Designing a helical minibinder against an archaeal PadR domain

How can a small helical protein grip a surface that is both oily and charged? The target is the N-terminal domain of a PadR transcription regulator from a Candidatus Bathyarchaeota archaeon. Its largely helical site mixes leucine, isoleucine and aromatic side chains with lysine, arginine and aspartate, so a binder must cover the nonpolar parts without stranding the charges. All structures and effects described here are unverified predictions from a structural model.

Target sequence: MQEVTMDETSVAKASKKIEERIIKKTLDLIVLRALEDESMSGYAIILFVNRKFGIRLSAGTVYSLLYSLERKNFIRAQVGKGAKCYVLSKKGEVTLRALKKMQNRLRALYGDIF

Starting binder: PLSREERIFERLFRRFERRARRLRRRHRRRRRRSGESSEELVEEFIEEVLDAFKEFLSGILYYGDAA

Structure prediction before any mutation:
């Protein structure tokens, strides 16, 4: 058995901590993907991320990210009578479309590296 | 055929891929020298790959701002 198999057991024990690091480092992408199908309030985004990934992000962290994405024109506030909601801008949509076309290659690279 | 955005992203992806593969080779050398993998070596390797991936994402997220 290759030594890599024994490393995978060690990696598996560490993977929960690393998974959280991955989620936090890619949070901007996660938020953009959450908005792909529907508008969401900042609160709904917090709940979505925390539920889907089993983590607890502070509201401040998420709202700071939303502010940054809005200032860079990846999302925009939807003007309405209810709670403030966000939608993808055209720039956000184009970016995600291109990333989705690269998804299989990203998965293949992950397998090669880990 | 690839759109303009896809061509830019392809270049960014290939840069990330090359870096990730270099990091993997370095990790394998370090692991062989230590004789056994450690949680510390594994965590450092993964963090380095994540940093490279974040650089790739930053390039994708901000490619239009450079215009």
């Amino acid at each position: 058995m290759q030594e890599v198999t024994m490393d995978e057991t060690s990696v598996a024990k560490a993977s929960k901590k690393i998974e959280e690091r991955i989620i936090k480092k890619t949070l901007d992408l996660i938020v953009l993907r959450a908005l792909e199908d529907e508008s969401m309030s900042g609160y709904a985004i917090i709940l979505f991320v925390n539920r889907k990934f089993g983590i607890r992000l502070s509201a401040g962290t998420v709202y700071s990210l939303l502010y940054s994405l809005e200032r860079k024109n990846f999302i925009r506030a939807q003007v309405g009578k209810g709670a403030k909601c966000y939608v993808l801008s055209k720039k956000g949509e184009v970016t995600l479309r291109a990333l989705k076309k690269m998804q299989n290659r990203l998965r293949a690279l992950y397998g090669d590296i880990f | 055929p690839l759109s303009r955005e896809e061509r830019i992203f392809e270049r960014l992806f290939r840069r990330f891929e090359r870096r990730a593969r270099r990091l993997r080779r370095r990790h394998r050398r370090r692991r062989r020298r230590s004789g056994e993998s450690s949680e510390e070596l594994v965590e450092e390797f993964i963090e380095e790959v994540l940093d490279a991936f974040k650089e790739f994402l930053s390039g994708i997220l901000y490619y239009g701002d450079a215009a």

The binder has 67 residues and meets the target with two helices. Each step makes one or more substitutions in the parent, meaning the best design so far, and is judged against it.

1. Does Leu61→Phe hurt binding to the target? No, it is predicted to be essentially neutral, and the parent stays. In the binder's second helix, Leu61 rests against the target's Asp28, Phe74 and Thr95. The ring gives up Thr95 and reaches Leu32 and Leu69, while the binder's Glu47 and Lys54 lose their salt bridges. The gains and losses may cancel.

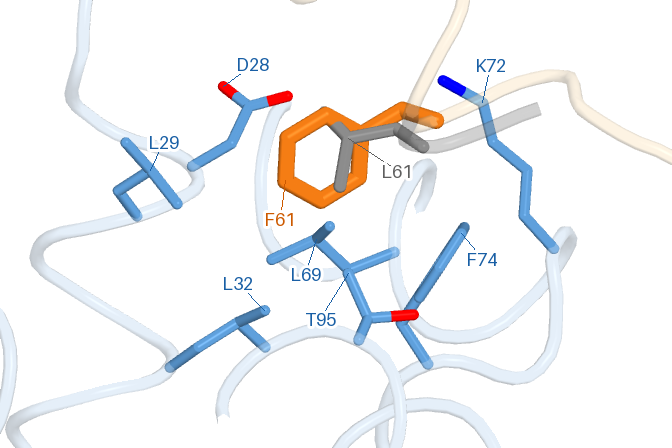
Leu61→Phe near the target's Asp28, Leu32, Leu69, Phe74 and Thr95, with the old side chain gray, the new one orange and target residues blue. Each close-up shows one of several predicted models, with close polar atoms joined by dashes; the discussion ignores those that don't recur across predictions.

2. Does the Phe9→Leu/Glu10→Asp variant show enhanced affinity over the parent? Yes, its predicted affinity is enhanced, and it becomes the parent. Both positions lie in the binder's first helix. Leu9 keeps the ring's contacts with the target's Ala98 and Met102 and adds Lys101, while the shorter Asp10 preserves the salt bridge to the target's Arg105. Leucine may fit this patch more comfortably, but neither substitution can be credited alone.

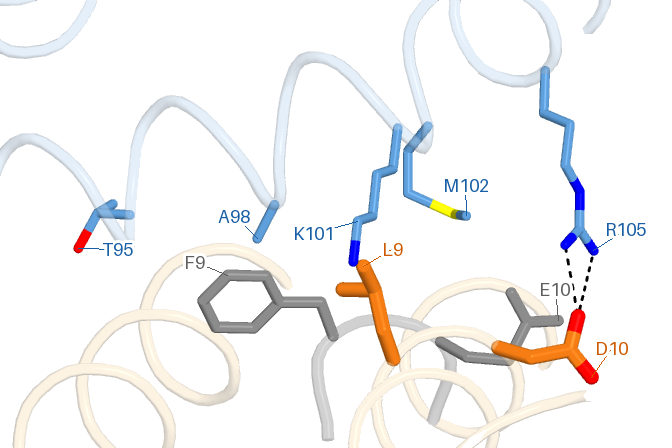
Phe9→Leu/Glu10→Asp beside the target's Ala98, Lys101, Met102 and Arg105.

3. What does Leu61→Phe mean for target engagement in this new parent? Probably weaker engagement, so it is dropped. Here Leu61 lies on the target's Phe74 and Thr95, and the ring exchanges Thr95 for Leu32 without reaching Asp28 or Leu69. The same substitution was neutral in step 1, which suggests that its value depends on the rest of the binder.

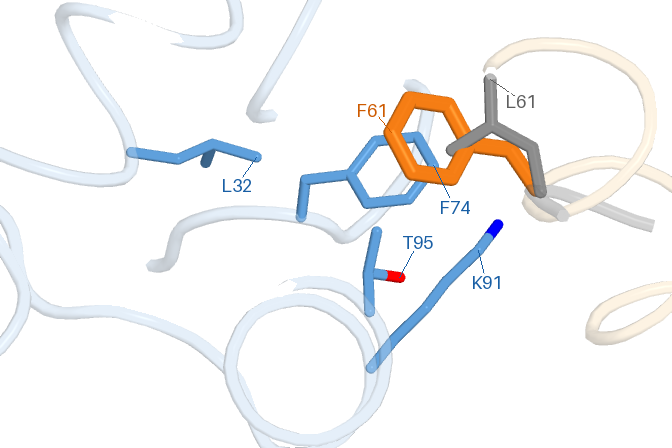
Leu61→Phe with the target's Leu32, Phe74, Lys91 and Thr95.

4. Would Glu47→Asn be expected to raise or lower binding? Raise it, most likely, and the variant is carried forward. Glu47, in the binder's second helix, forms salt bridges with the target's Arg21 and Lys25. Neutral asparagine instead makes a hydrogen bond to Lys25, which also gains a salt bridge from the binder's Glu43 and packing from its Ile46. With a neighbor supplying the charge, an acid at position 47 may be unnecessary.

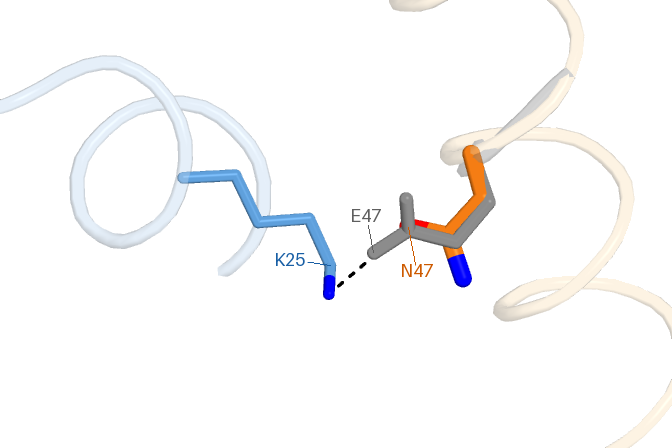
Glu47→Asn beside the target's Lys25, with the old binder laid onto the new pose.

5. Does binding suffer with Leu61→Phe/Asp65→Ala? No, the pair is predicted to help, and it gives the next parent. Leu61 touches the target's Phe74, Lys91 and Val94, whereas the ring sits among Asp28, Leu32, Phe74 and Thr95. Near the end of the binder's second helix, Asp65 has no steady partner, but Ala65 forms a backbone hydrogen bond with the target's Lys91. The pose also shifts. Losing the acid may let the ring settle, although alanine is not tested alone and the parent has changed since step 3.

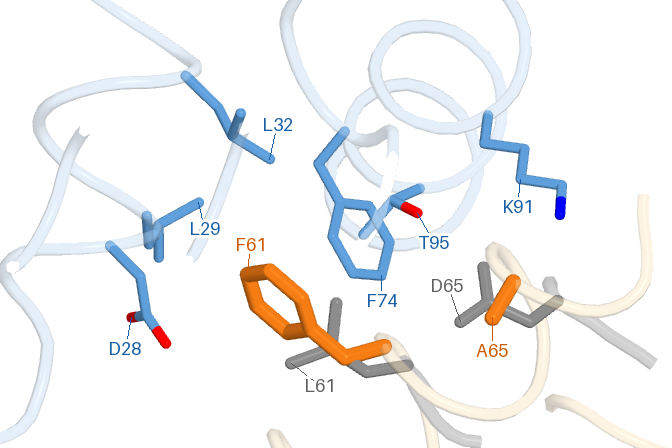
Leu61→Phe/Asp65→Ala among the target's Asp28, Leu32, Phe74, Lys91 and Thr95, with the old binder laid onto the new pose.

6. Is affinity enhanced by Lys54→Arg/Leu57→Phe? No, predicted affinity is greatly diminished, and the parent stands. Midway along the binder's second helix, Lys54 bonds to the backbone of the target's Lys25 and pairs with Asp28, while arginine only grazes Lys25. Leu57 packs against the target's Thr26 and Leu99, but phenylalanine leaves both for Leu29. The larger side chains may fit poorly here, and either could be responsible.

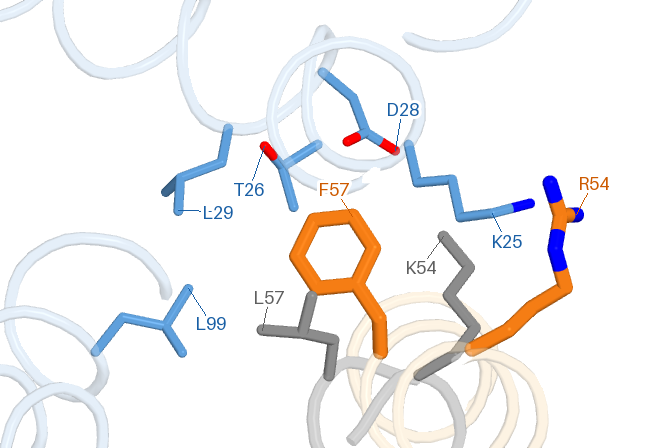
Lys54→Arg/Leu57→Phe near the target's Lys25, Thr26, Asp28, Leu29 and Leu99.

7. What is the likely consequence of Val49→Leu for engagement? Probably much weaker engagement, so valine stays. Val49, in the binder's second helix, rests on Phe114 at the target's C-terminus. With leucine the model cannot place the binder reliably, leaving no new contacts to interpret. One possibility is that the space suits a compact side chain and cannot take a longer one.

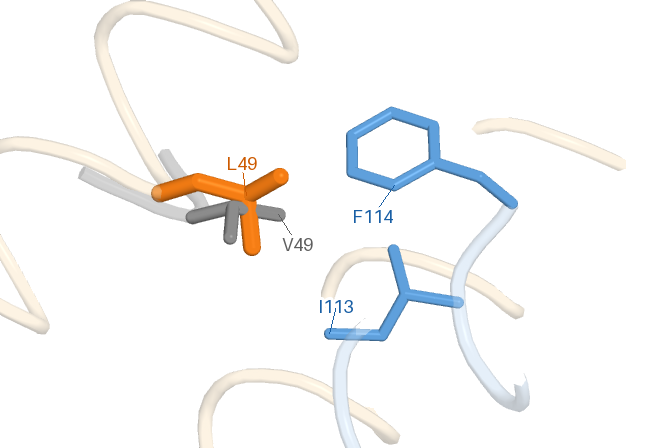
Val49→Leu beside the target's Ile113 and Phe114.

8. Should Leu50→Tyr raise or lower binding relative to the parent? It is expected to lower it sharply, and it is discarded. The binder's Leu50 lies against the target's Arg21 and Ile22, where a leucine can cover both the arginine's hydrocarbon stem and the nonpolar isoleucine. The tyrosine variant yields no trustworthy arrangement of the complex. A rigid ring with a polar tip may be too much to accommodate.

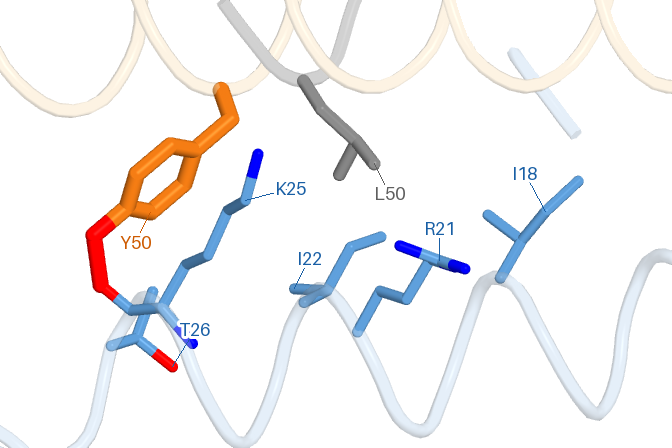
Leu50→Tyr with the target's Ile18, Arg21, Ile22, Lys25 and Thr26.

9. Would Asp10→Glu/Gly64→Ala harm binding? Yes, predicted binding suffers, and the parent is kept. Either acid at binder position 10 pairs with the target's Arg105. Late in the binder's second helix, Gly64 only brushes the target's Phe74, Lys91, Val94 and Thr95. Alanine packs against Val94 and Thr95, while the binder's terminal Ala67 loses Val94. These modest changes do not clearly explain the decline or assign it to one substitution.

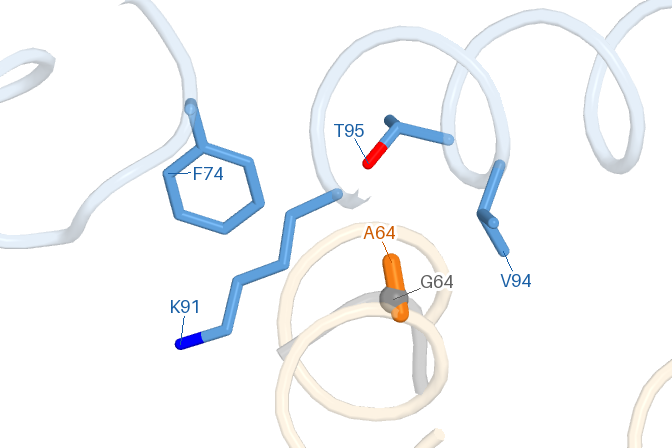
Gly64→Ala facing the target's Phe74, Lys91, Val94 and Thr95.

10. Does the Gly64→Met variant have greater affinity than the parent? No, its computed affinity is comparable, and glycine stays. The flexible methionine turns glancing contacts into packing against the target's Phe74 and Thr95. Elsewhere, the binder's Glu5 loses its salt bridge to the target's Lys101, and its Leu9 and Leu57 lose nonpolar contacts. There seems to be room at position 64, but filling it brings no net gain.

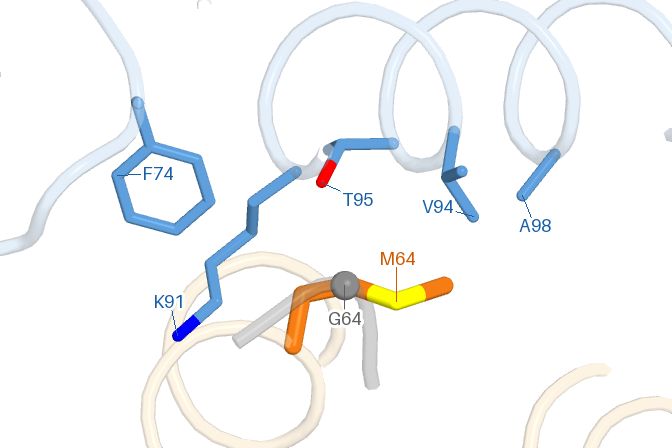
Gly64→Met near the target's Phe74, Lys91, Val94, Thr95 and Ala98.

11. How is Phe16→His predicted to affect engagement? It probably strengthens it, and the variant becomes the parent. In the binder's first helix, Phe16 packs against the target's Leu106 and Leu109. Histidine trades those contacts for a hydrogen bond to the target's Tyr110, against which the binder's Phe53 now packs as well. A smaller ring bearing nitrogen may suit this spot because it offers the tyrosine a polar partner.

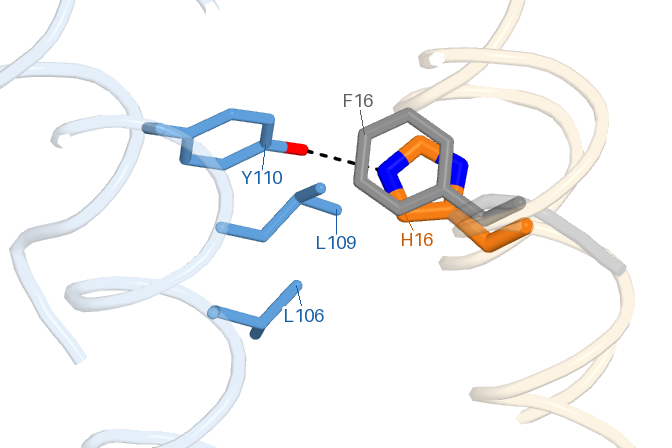
Phe16→His with the target's Leu106, Leu109 and Tyr110.

12. Would Leu50→Thr be expected to move binding up or down? Down, most likely, so leucine is retained. The binder's Leu50 now spans the target's Arg21, Ile22 and Lys25. Shorter, more polar threonine keeps the latter two but no longer reaches Arg21, and contacts gained elsewhere do not make up the difference. Together with step 8, this suggests a preference for a medium-sized aliphatic side chain.

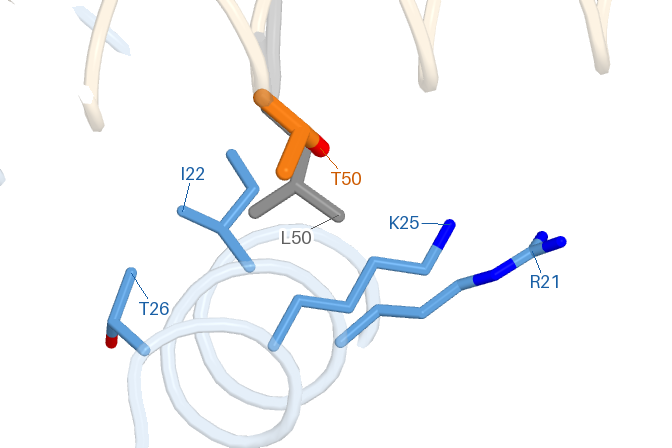
Leu50→Thr near the target's Arg21, Ile22, Lys25 and Thr26.

13. Does Phe61→Ile cost the binder anything? Yes, predicted binding suffers badly, and the ring stays. Isoleucine still touches the target's Phe74 and Thr95 but loses Asp28 and Leu32. The binder's Leu50, Phe56 and Tyr63 also lose contacts. In this parent, the ring's reach seems to help seat the second helix, even though it offered no advantage over leucine in steps 1 and 3.

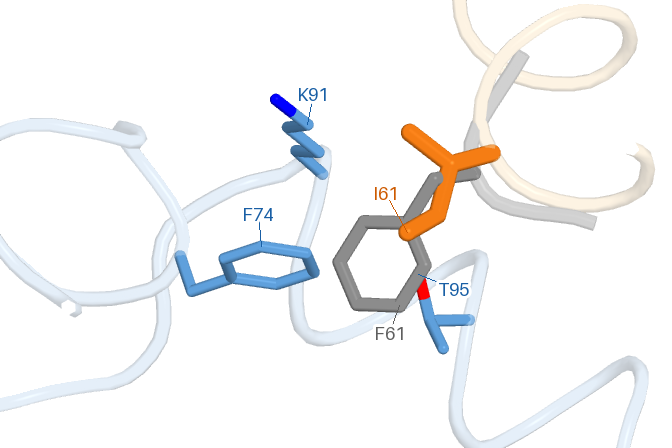
Phe61→Ile beside the target's Phe74, Lys91 and Thr95, with the old binder laid onto the new pose.

14. Does Arg14→Tyr/Gly64→Ser enhance affinity? No, modelled affinity is far lower, and neither substitution is kept. In the binder's first helix, Arg14 sits near the like charge of the target's Arg105, which tyrosine merely skims. Ser64 packs against the target's Thr95 and hydrogen-bonds to it. Both changes look helpful, yet the binder's Ala65 loses its backbone bond to the target's Lys91, and its Asn47 and Tyr63 lose packing. Those losses may matter, but the cause remains unclear.

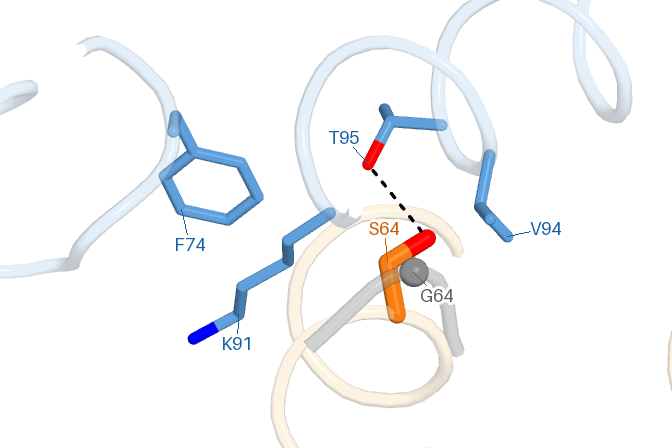
Gly64→Ser with the target's Phe74, Lys91, Val94 and Thr95.

15. What should Lys54→Gln do to target engagement? Probably nothing appreciable, and the parent is unchanged. The binder's Lys54 bonds to the backbone of the target's Lys25 and forms a salt bridge with Asp28. Glutamine gives up that bridge but packs against Lys25 and hydrogen-bonds to it. The positive charge thus appears dispensable, so losing the bridge is unlikely to be the whole explanation for step 6.

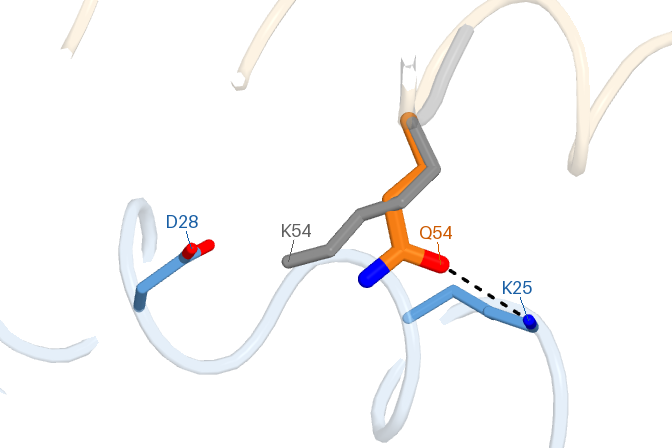
Lys54→Gln beside the target's Lys25 and Asp28.

16. Would Ile46→Trp/Phe61→Tyr be expected to raise or lower binding? Lower it, most likely, so the parent remains. The binder's Ile46 touches the target's Ile18, and tryptophan extends to Ile22 and Phe114 as well. Tyr61 gains a hydrogen bond to the target's Asp28 but loses Leu32, and the binder's Ala65 loses its bond to the target's Lys91. Extra bulk or a hydroxyl in a largely nonpolar pocket could be responsible, and this step cannot separate them.

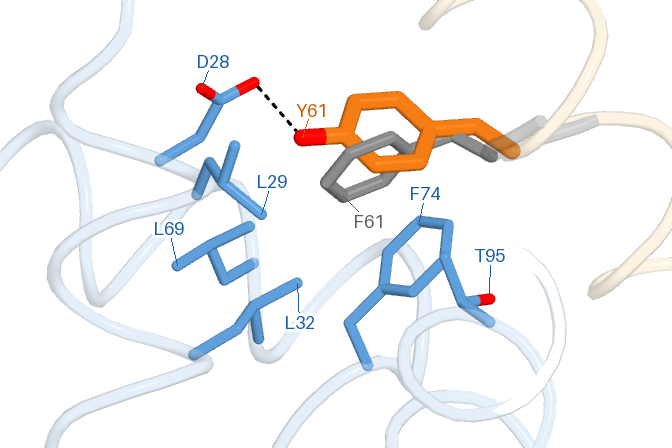
Phe61→Tyr among the target's Asp28, Leu29, Leu32, Leu69, Phe74 and Thr95.

The best design overall comes from step 11 and carries Phe9→Leu/Glu10→Asp/Phe16→His/Glu47→Asn/Leu61→Phe/Asp65→Ala. It is predicted to bind far better than the starting binder, with a confidently modelled interface.

Final binder: PLSREERILDRLFRRHERRARRLRRRHRRRRRRSGESSEELVEEFINEVLDAFKEFLSGIFYYGAAA

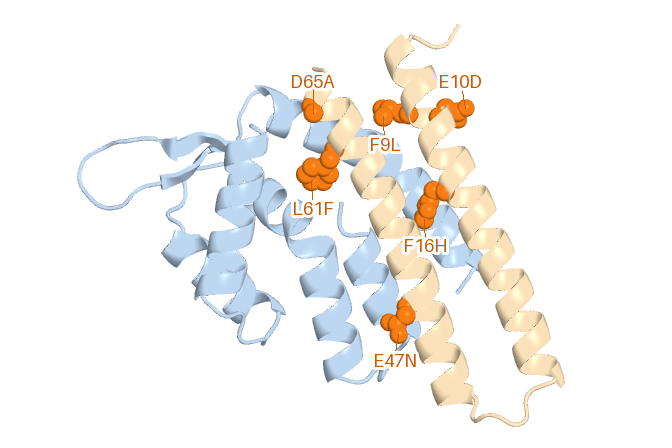
The whole final complex, with the target pale blue, the binder pale orange and side chains that differ from the start shown as orange spheres.

What does this target want from a binder? The predictions favor a nonpolar face of well-matched side chains. On the first helix, the binder's Leu9 and Phe13 cover the target's surface from Ala98 to Leu109, and His16 offers a hydrogen bond to Tyr110. On the second, they favor compact Val49 against the target's Ile113 and Phe114, and aliphatic Leu50 across Arg21, Ile22 and Lys25. The binder's Phe53, Phe56, Leu57 and Ile60 continue this face. Phe61 is favored in the pocket between the target's Leu32 and Phe74, though it helps only in designs that also have Asn47 and Ala65.

Among the binder's polar positions, the predictions favor neutral asparagine over glutamate at 47 and accept either lysine or glutamine at 54, while an acid at 10 consistently pairs with the target's Arg105. They argue against leucine at 49, tyrosine or threonine at 50 and isoleucine at 61, and show no benefit from replacing Gly64. The paired substitutions that add bulk at 54 and 57, or at 46 and 61, are also disfavored. A new contact is worth judging by what the rest of the interface gives up to make it.